# Mutating a minibinder against a Halorubrum distributum cupin

Target, a cupin from Halorubrum distributum (possibly a single domain): MDVIRIDEISEENRGEYSIKRLFTEQLEHDVENVGFYRTLIPEGNKVAKHHHENLDEVLYFLTDGIVETDEEIIEFNTGDSMVLKKGDNHEIRAENGEVRLIAVKLPNHKEDKTMASS

Starting minibinder, 94 residues: GTVTIDIDAEAMREFDTIDERVEAAPFAIGLAIIAKRNSKKFPPGETELTVTIKLDGHELPLNFDLDNPDMLEDAREPLRAFLRAVAADEAASH

Folding the sequences together gives this model.
Amino acid sequence: MDVIRIDEISEENRGEYSIKRLFTEQLEHDVENVGFYRTLIPEGNKVAKHHHENLDEVLYFLTDGIVETDEEIIEFNTGDSMVLKKGDNHEIRAENGEVRLIAVKLPNHKEDKTMASS
Amino acid sequence: GTVTIDIDAEAMREFDTIDERVEAAPFAIGLAIIAKRNSKKFPPGETELTVTIKLDGHELPLNFDLDNPDMLEDAREPLRAFLRAVAADEAASH
Repeated sequence: MDVIRIDEISEENRGEYSIKRLFTEQLEHDVENVGFYRTLIPEGNKVAKHHHENLDEVLYFLTDGIVETDEEIIEFNTGDSMVLKKGDNHEIRAENGEVRLIAVKLPNHKEDKTMASS
Repeated sequence: GTVTIDIDAEAMREFDTIDERVEAAPFAIGLAIIAKRNSKKFPPGETELTVTIKLDGHELPLNFDLDNPDMLEDAREPLRAFLRAVAADEAASH
């Protein structure tokens, strides 16, 4: 898994607008379709710890948020991203207000979710 | 040779406004292109890719020049027009 801090990425000027290049990473799965989701977690709630077996997932935070992995608790700010690969356990928590994020599933296996033991 | 990806945009209905959908969609399209371009099946040297956005029985094919650094920004207005047309069609069906 990888964490991408928006503040560490250089702004590239294109004249009338600017861009940031978030990813150059090799993803693990062949992609024939993509799932595009907005996740909303009310304050005090969570997406329980789980992983995916047959997809890569990218989270893009629209708000601040917290993700717990098997190894650490990671704080996210608006604009930060997380790349989740096969077996990467993650729990998303809304401890300090509602959390909103974009989730992109690569490919879109809608039922590929394996719950982790707490 | 044409390389294609379908994006299932049914989850885009969870956004509150068309503007929010257009703001977020280039991120998902960009990731789909990166994933496809990095796959073992992607033809070496290919510079074109078609992404088809699928929503409520409507389809929008977007053809990308992978050498154009502005390709995702250029897609915002076609996508906005598509989402407006789908929304108008759904409203007329009520």

The target site is mostly beta sheet. It includes a strand running from N33 to R38, hydrophobic side chains such as F36, V58, I102 and V104, and a loop carrying F23, L27 and V31. Every statement about binding here comes from computed structures and interface evaluations, with no experiment behind it.

Each round mutates the parent sequence, meaning the best design so far. The starting binder cannot be placed reliably on the target.

## 1. A35→S

Predicted affinity is higher with A35→S, which enters the parent sequence. The binder now adopts a defined pose, with S35 in helix 2 resting against target L27 and hydrogen bonding to the backbone of target H29. The added hydroxyl plausibly anchors the helix to this loop while taking little extra room.

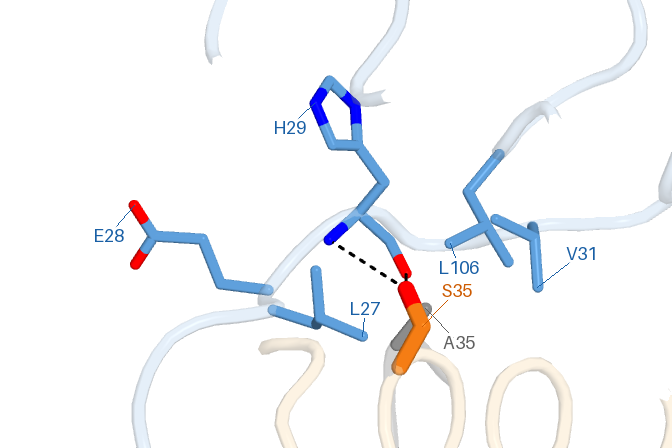
A35→S, with the old side chain in gray, the new one in orange, and target L27, E28, H29, V31 and L106 in blue. These views use one predicted model apiece and draw its polar contacts as dashes; only those that persist from model to model count as bonds in the text.

## 2. I5→R/A11→E/E14→W

I5→R/A11→E/E14→W gives a large predicted loss. In the parent, binder I5 in strand 1 grazes target V31, E32 and V34, while in helix 1, A11 meets target Y37 and E14 has a backbone hydrogen bond with target R38. The variant has no reliable pose. Added charge and bulk may be hard to accommodate, but no single mutation can be blamed.

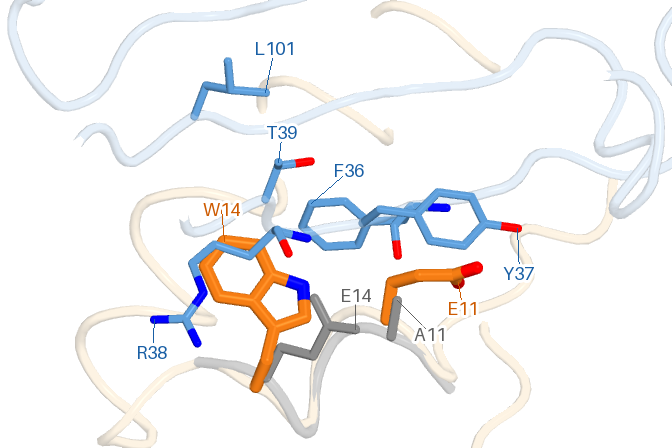
A11→E/E14→W overlaid on the parent's pose, near target F36, Y37 and R38.

## 3. D70→E

D70→E is predicted to be harmful. Binder D70, in a loop, hydrogen bonds to target Y17, and with glutamate the binder's placement becomes uncertain. The charge is unchanged, so side-chain length probably matters.

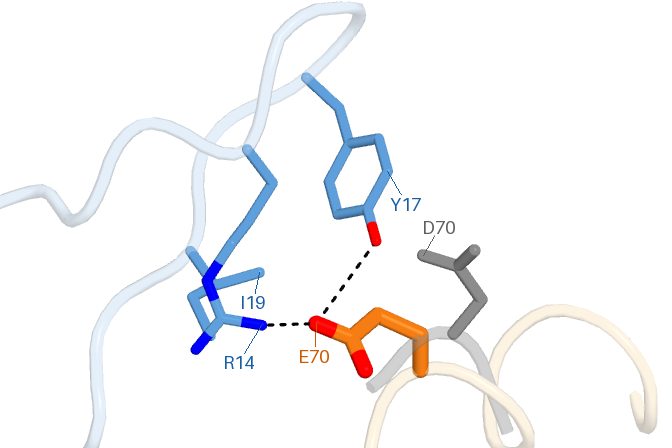
D70→E beside target R14, Y17 and I19.

## 4. F27→W

With F27→W, predicted affinity is far lower. Binder F27 reaches from helix 2 into a hydrophobic patch formed by target L22, F23, V58, Y60, I102 and V104. Tryptophan yields no convincing complex, perhaps because its larger ring does not fit.

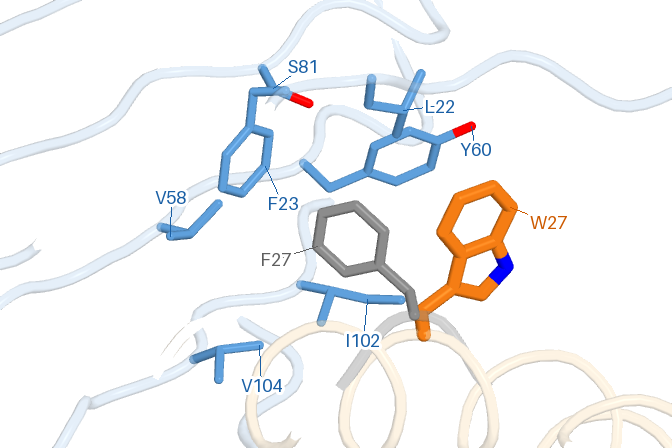
F27→W among target L22, F23, V58, Y60, I102 and V104.

## 5. D6→S/D8→K

D6→S/D8→K is predicted to be severely damaging. In the parent, binder D6 in strand 1 pairs backbone to backbone with target E32 and V34. Binder D8, just past the strand, pairs with target V34 and forms a salt bridge with target K110. The variant loses its defined pose. Repulsion between lysines is a reasonable suspect, though the mutations are not tested separately.

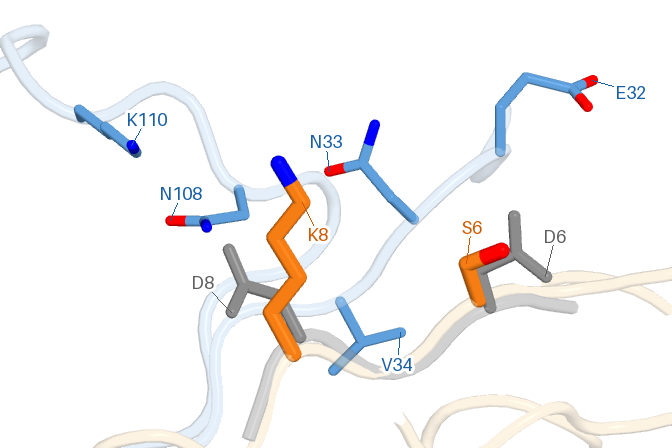
D6→S/D8→K with target E32, N33, V34, N108 and K110.

## 6. P69→Y

P69→Y leaves predicted affinity about the same and is not kept. Binder loop residue P69 lies against target R14, whereas tyrosine only brushes target R21. The pose shifts: binder T4 takes over backbone pairing with target E32 and V34, and binder D8 loses its salt bridge to target K110. These changes may roughly cancel.

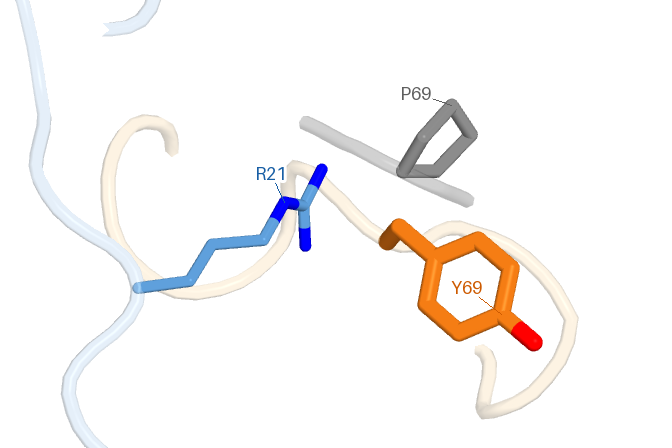
P69→Y near target R21, with the parent overlaid on the new pose.

## 7. A11→N

A11→N brings a predicted gain and is carried forward. Both side chains contact target Y37, so the explanation may lie nearby. Binder I7 and A9 now meet target F36, and binder D8 pairs with its backbone. This apparently outweighs losing the backbone bond between binder E14 and target R38, along with binder F15's contacts with target F36 and R38.

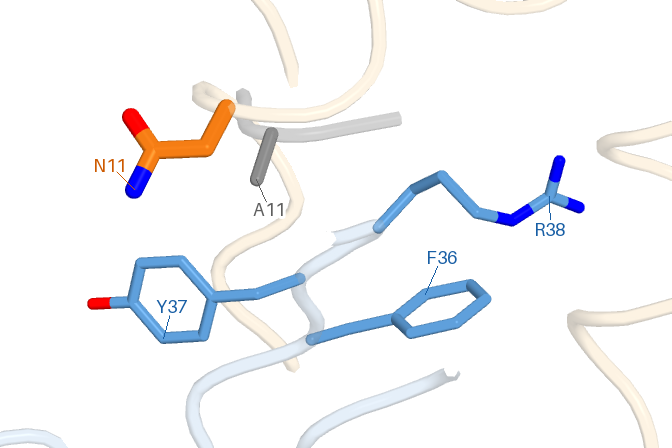
A11→N beside target F36, Y37 and R38.

## 8. I7→V

Predicted affinity is lower after I7→V. Binder I7 in strand 1 sits against target F36, which the shorter valine scarcely reaches. The pose shifts, separating binder A9 from that ring and breaking a salt bridge between binder D16 and target R38. Isoleucine's extra carbon seems to help seat the strand.

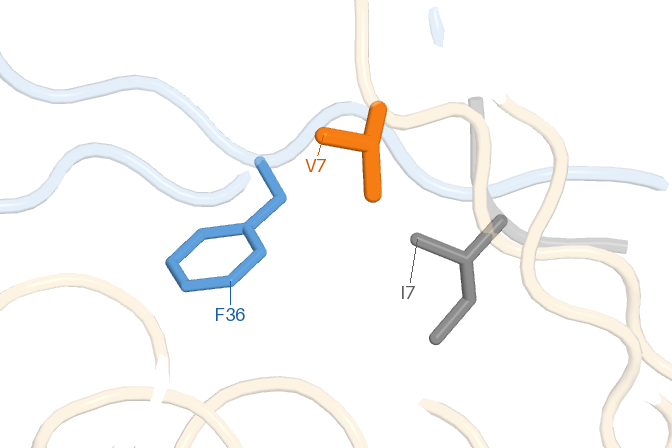
I7→V next to target F36, with the parent overlaid on the new pose.

## 9. N38→L

N38→L is predicted to be very harmful. Binder N38 in helix 2 hydrogen bonds to the backbone of target T24, which a leucine side chain cannot do. Losing this polar anchor may be why the variant has no dependable placement.

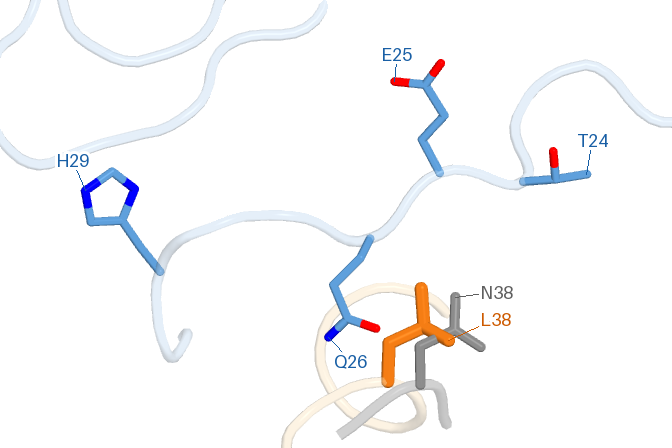
N38→L near target T24, E25, Q26 and H29.

## 10. I34→D/K40→P

I34→D/K40→P is predicted to be advantageous, and both mutations join the parent sequence. Binder I34 in helix 2 only skims target F23 and T24, and aspartate makes no lasting contact. In the following binder loop, P40 lightly touches target H29, where K40 had no steady partner.

Binder S35 gains a hydrogen bond to the backbone of target V31, while binder A9 and D16 lose packing against target F36 and R38, respectively. The pair may settle helix 2 against the target loop, but neither mutation can take individual credit.

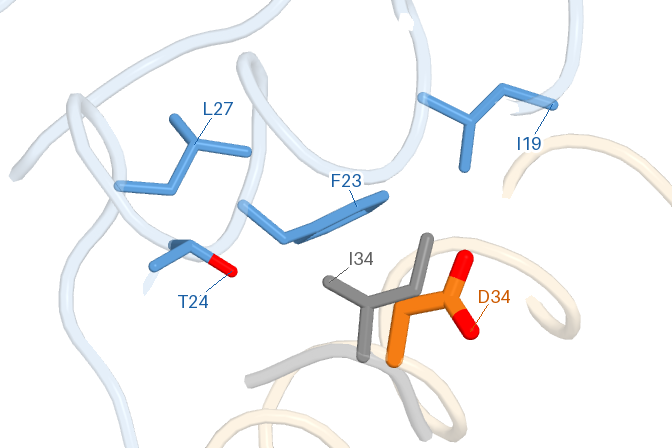
I34→D with target I19, F23, T24 and L27.

## 11. E77→K

E77→K is predicted to be harmless but no better, so the parent stays. Neither residue at this helix 3 position steadily contacts the target, which likely explains why reversing the charge matters so little.

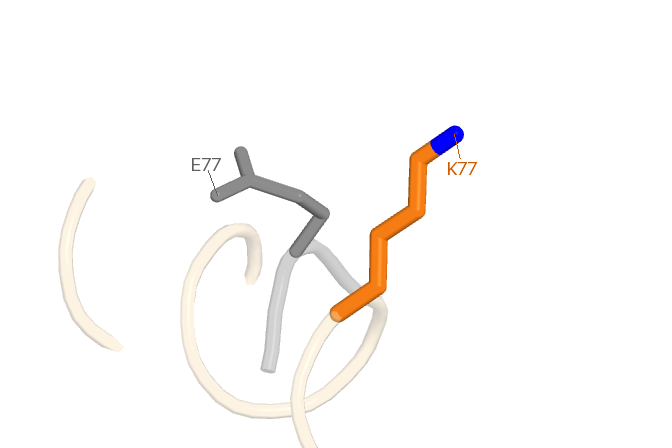
E77→K, with no target residue close enough to draw.

## 12. N11→A/P26→L/G30→S

Predicted affinity is higher for N11→A/P26→L/G30→S, the new parent sequence. The restored binder A11 nestles against target F36, Y37 and R38. In binder helix 2, S30 gains contact with target I19, while position 26 remains without a steady partner. The pose shifts, with binder T4 pairing with target E32 and V34 and binder D8 releasing target V34 and N108.

Replacing proline and glycine may stabilize helix 2, although the three effects cannot be separated. Similar strand pairing brought no predicted gain in round 6, so it is probably not the whole explanation.

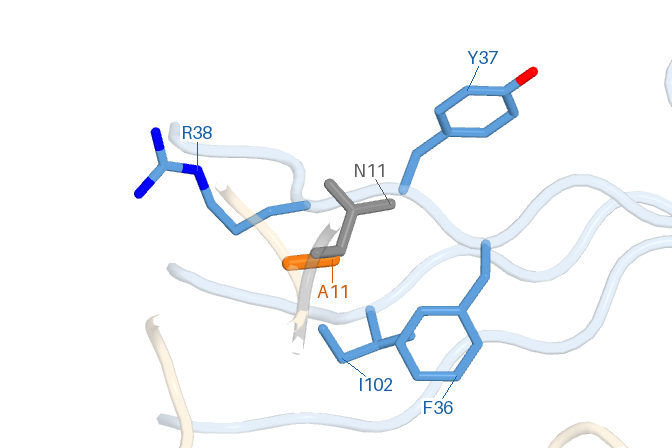
N11→A near target F36, Y37, R38 and I102, with the previous parent overlaid on the new pose.

## 13. R37→M

R37→M is predicted to be neutral and is not adopted. Neither side chain at this helix 2 position holds a target contact. Binder D34 gains a hydrogen bond to the backbone of target F23, and binder K41 a salt bridge with target D30, but these bring no clear benefit.

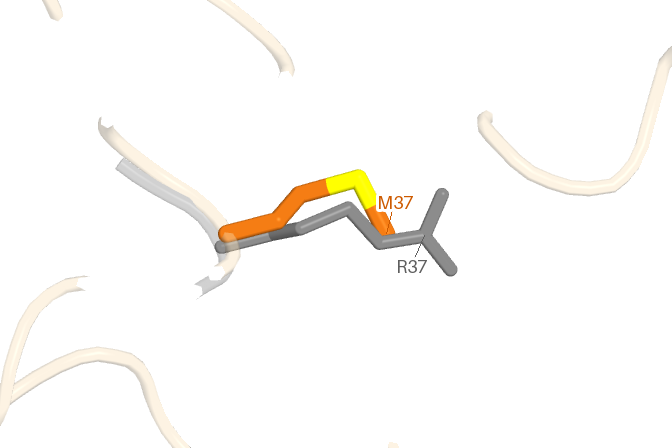
R37→M, with no target residue within drawing range.

## 14. D16→S

Predicted affinity hardly moves with D16→S, and the parent is retained. Binder loop residue D16 no longer has a steady target partner in this pose, and serine finds none either. A backbone hydrogen bond between binder T4 and target N33 disappears at no evident cost.

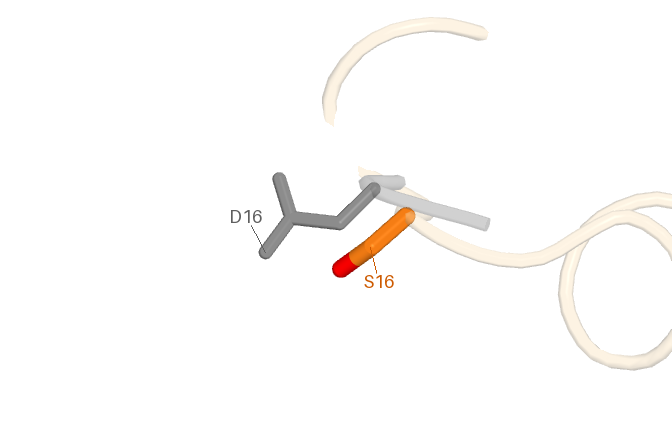
D16→S, with no target residue near enough to show.

## 15. D16→S/H58→L

D16→S/H58→L is predicted to be tolerated, without a gain, and is set aside. Binder position 58 in strand 3, like position 16, makes no persistent target contact before or after. The same bond between binder T4 and target N33 is lost, again suggesting it is dispensable.

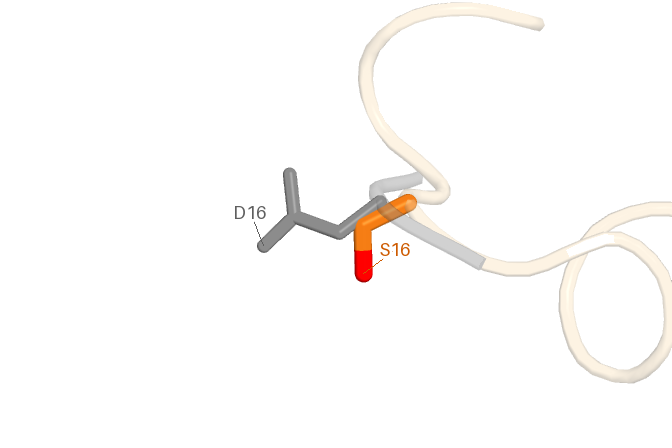
D16→S in the double mutant, with no target residue close enough to appear.

## 16. A11→Y/E14→M/D34→L

A large predicted loss follows A11→Y/E14→M/D34→L. Binder Y11 contacts target F36 and I102, giving up alanine's contacts with target Y37 and R38. Binder M14 still touches target R38 and L62 but cannot make glutamate's salt bridges to target R38 and R100. Binder position 34 meets target F23 either way. Lost charge pairing and crowding at position 11 are plausible causes, though neither is isolated.

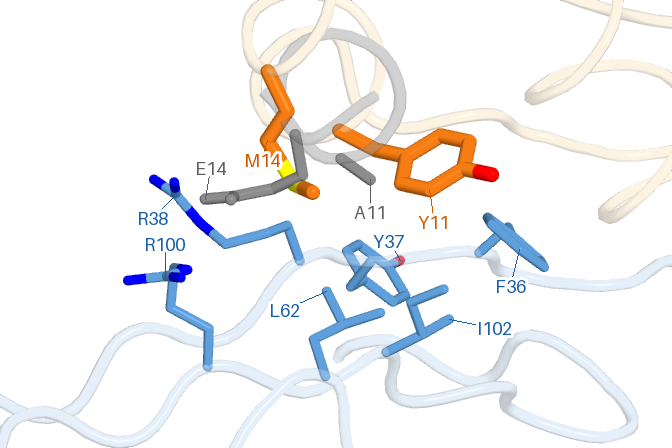
A11→Y/E14→M among target F36, Y37, R38, L62, R100 and I102.

## 17. F15→M

F15→M is predicted to be damaging. Binder F15, in the loop after helix 1, lies against target L62 and I102, whereas methionine meets target F36 and L62. Neighboring binder E14 also loses packing against target L62 and R100. The rigid ring may both fill this patch and help position the glutamate.

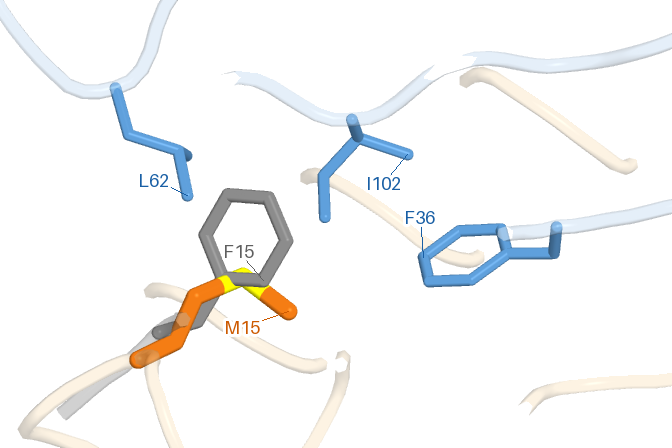
F15→M near target F36, L62 and I102, with the parent overlaid on the new pose.

## 18. D89→Y/S93→N

D89→Y/S93→N gives neither a predicted gain nor a loss, so the parent stands. Both helix 3 positions stay out of steady contact with the target. Some helix 2 contacts rearrange, with binder L31 trading target F23 for L27, to no apparent net effect.

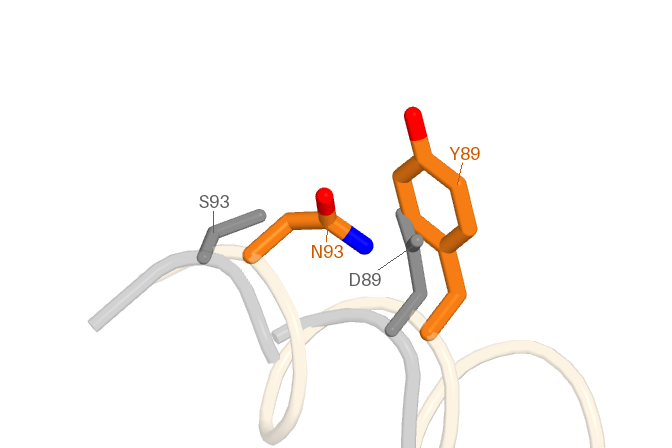
D89→Y/S93→N, with no target residue near enough to include.

## What the predictions favor

The best design comes from round 12 and has far higher predicted affinity than the start, with a confidently modelled interface. Its net mutations are P26→L/G30→S/I34→D/A35→S/K40→P.

Final sequence: GTVTIDIDAEAMREFDTIDERVEAALFAISLAIDSKRNSPKFPPGETELTVTIKLDGHELPLNFDLDNPDMLEDAREPLRAFLRAVAADEAASH

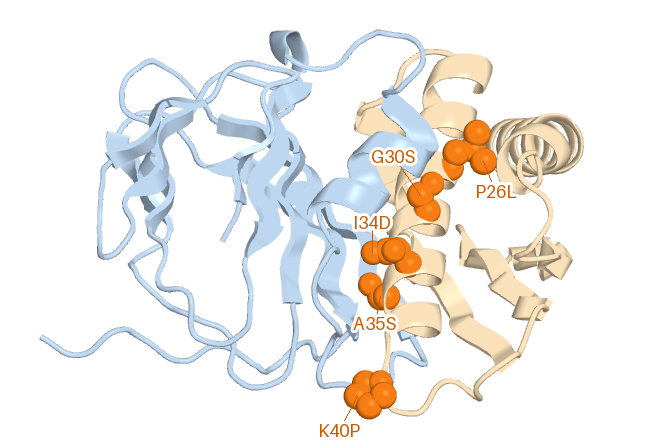
The final complex, with the target in pale blue, the binder in pale orange and side chains that differ from the start as orange spheres.

The predictions favor a binder that extends the target's sheet, pairing the backbones of binder T4, D6 and D8 with target E32, V34 and F36. Hydrophobic side chains of the right size support this strand. Binder position 7 prefers isoleucine to valine against target F36, and position 15 prefers phenylalanine to methionine against target L62 and I102. Position 27 prefers phenylalanine to tryptophan near target Y60, while binder L31 covers target F23, V58 and V104.

Polar residues complete the interface. Acidic binder E10 pairs with target R38, and binder E14 with target R38 and R100. Alanine or asparagine suits binder position 11, depending on the surrounding sequence. Along the target loop, the predictions favor serine at binder position 35 and asparagine at 38, with binder K36 pairing with target D30.

The predictions argue against leucine at binder position 38 and, at least in the earlier pose, glutamate at 70. Large residues at 11, removal of the acid at 14 and lysine at 8 also look risky, though each appears only alongside other mutations. The mutations tried at binder positions 16, 37, 58, 77, 89 and 93, which lack steady target contacts when tested, offer no predicted gain.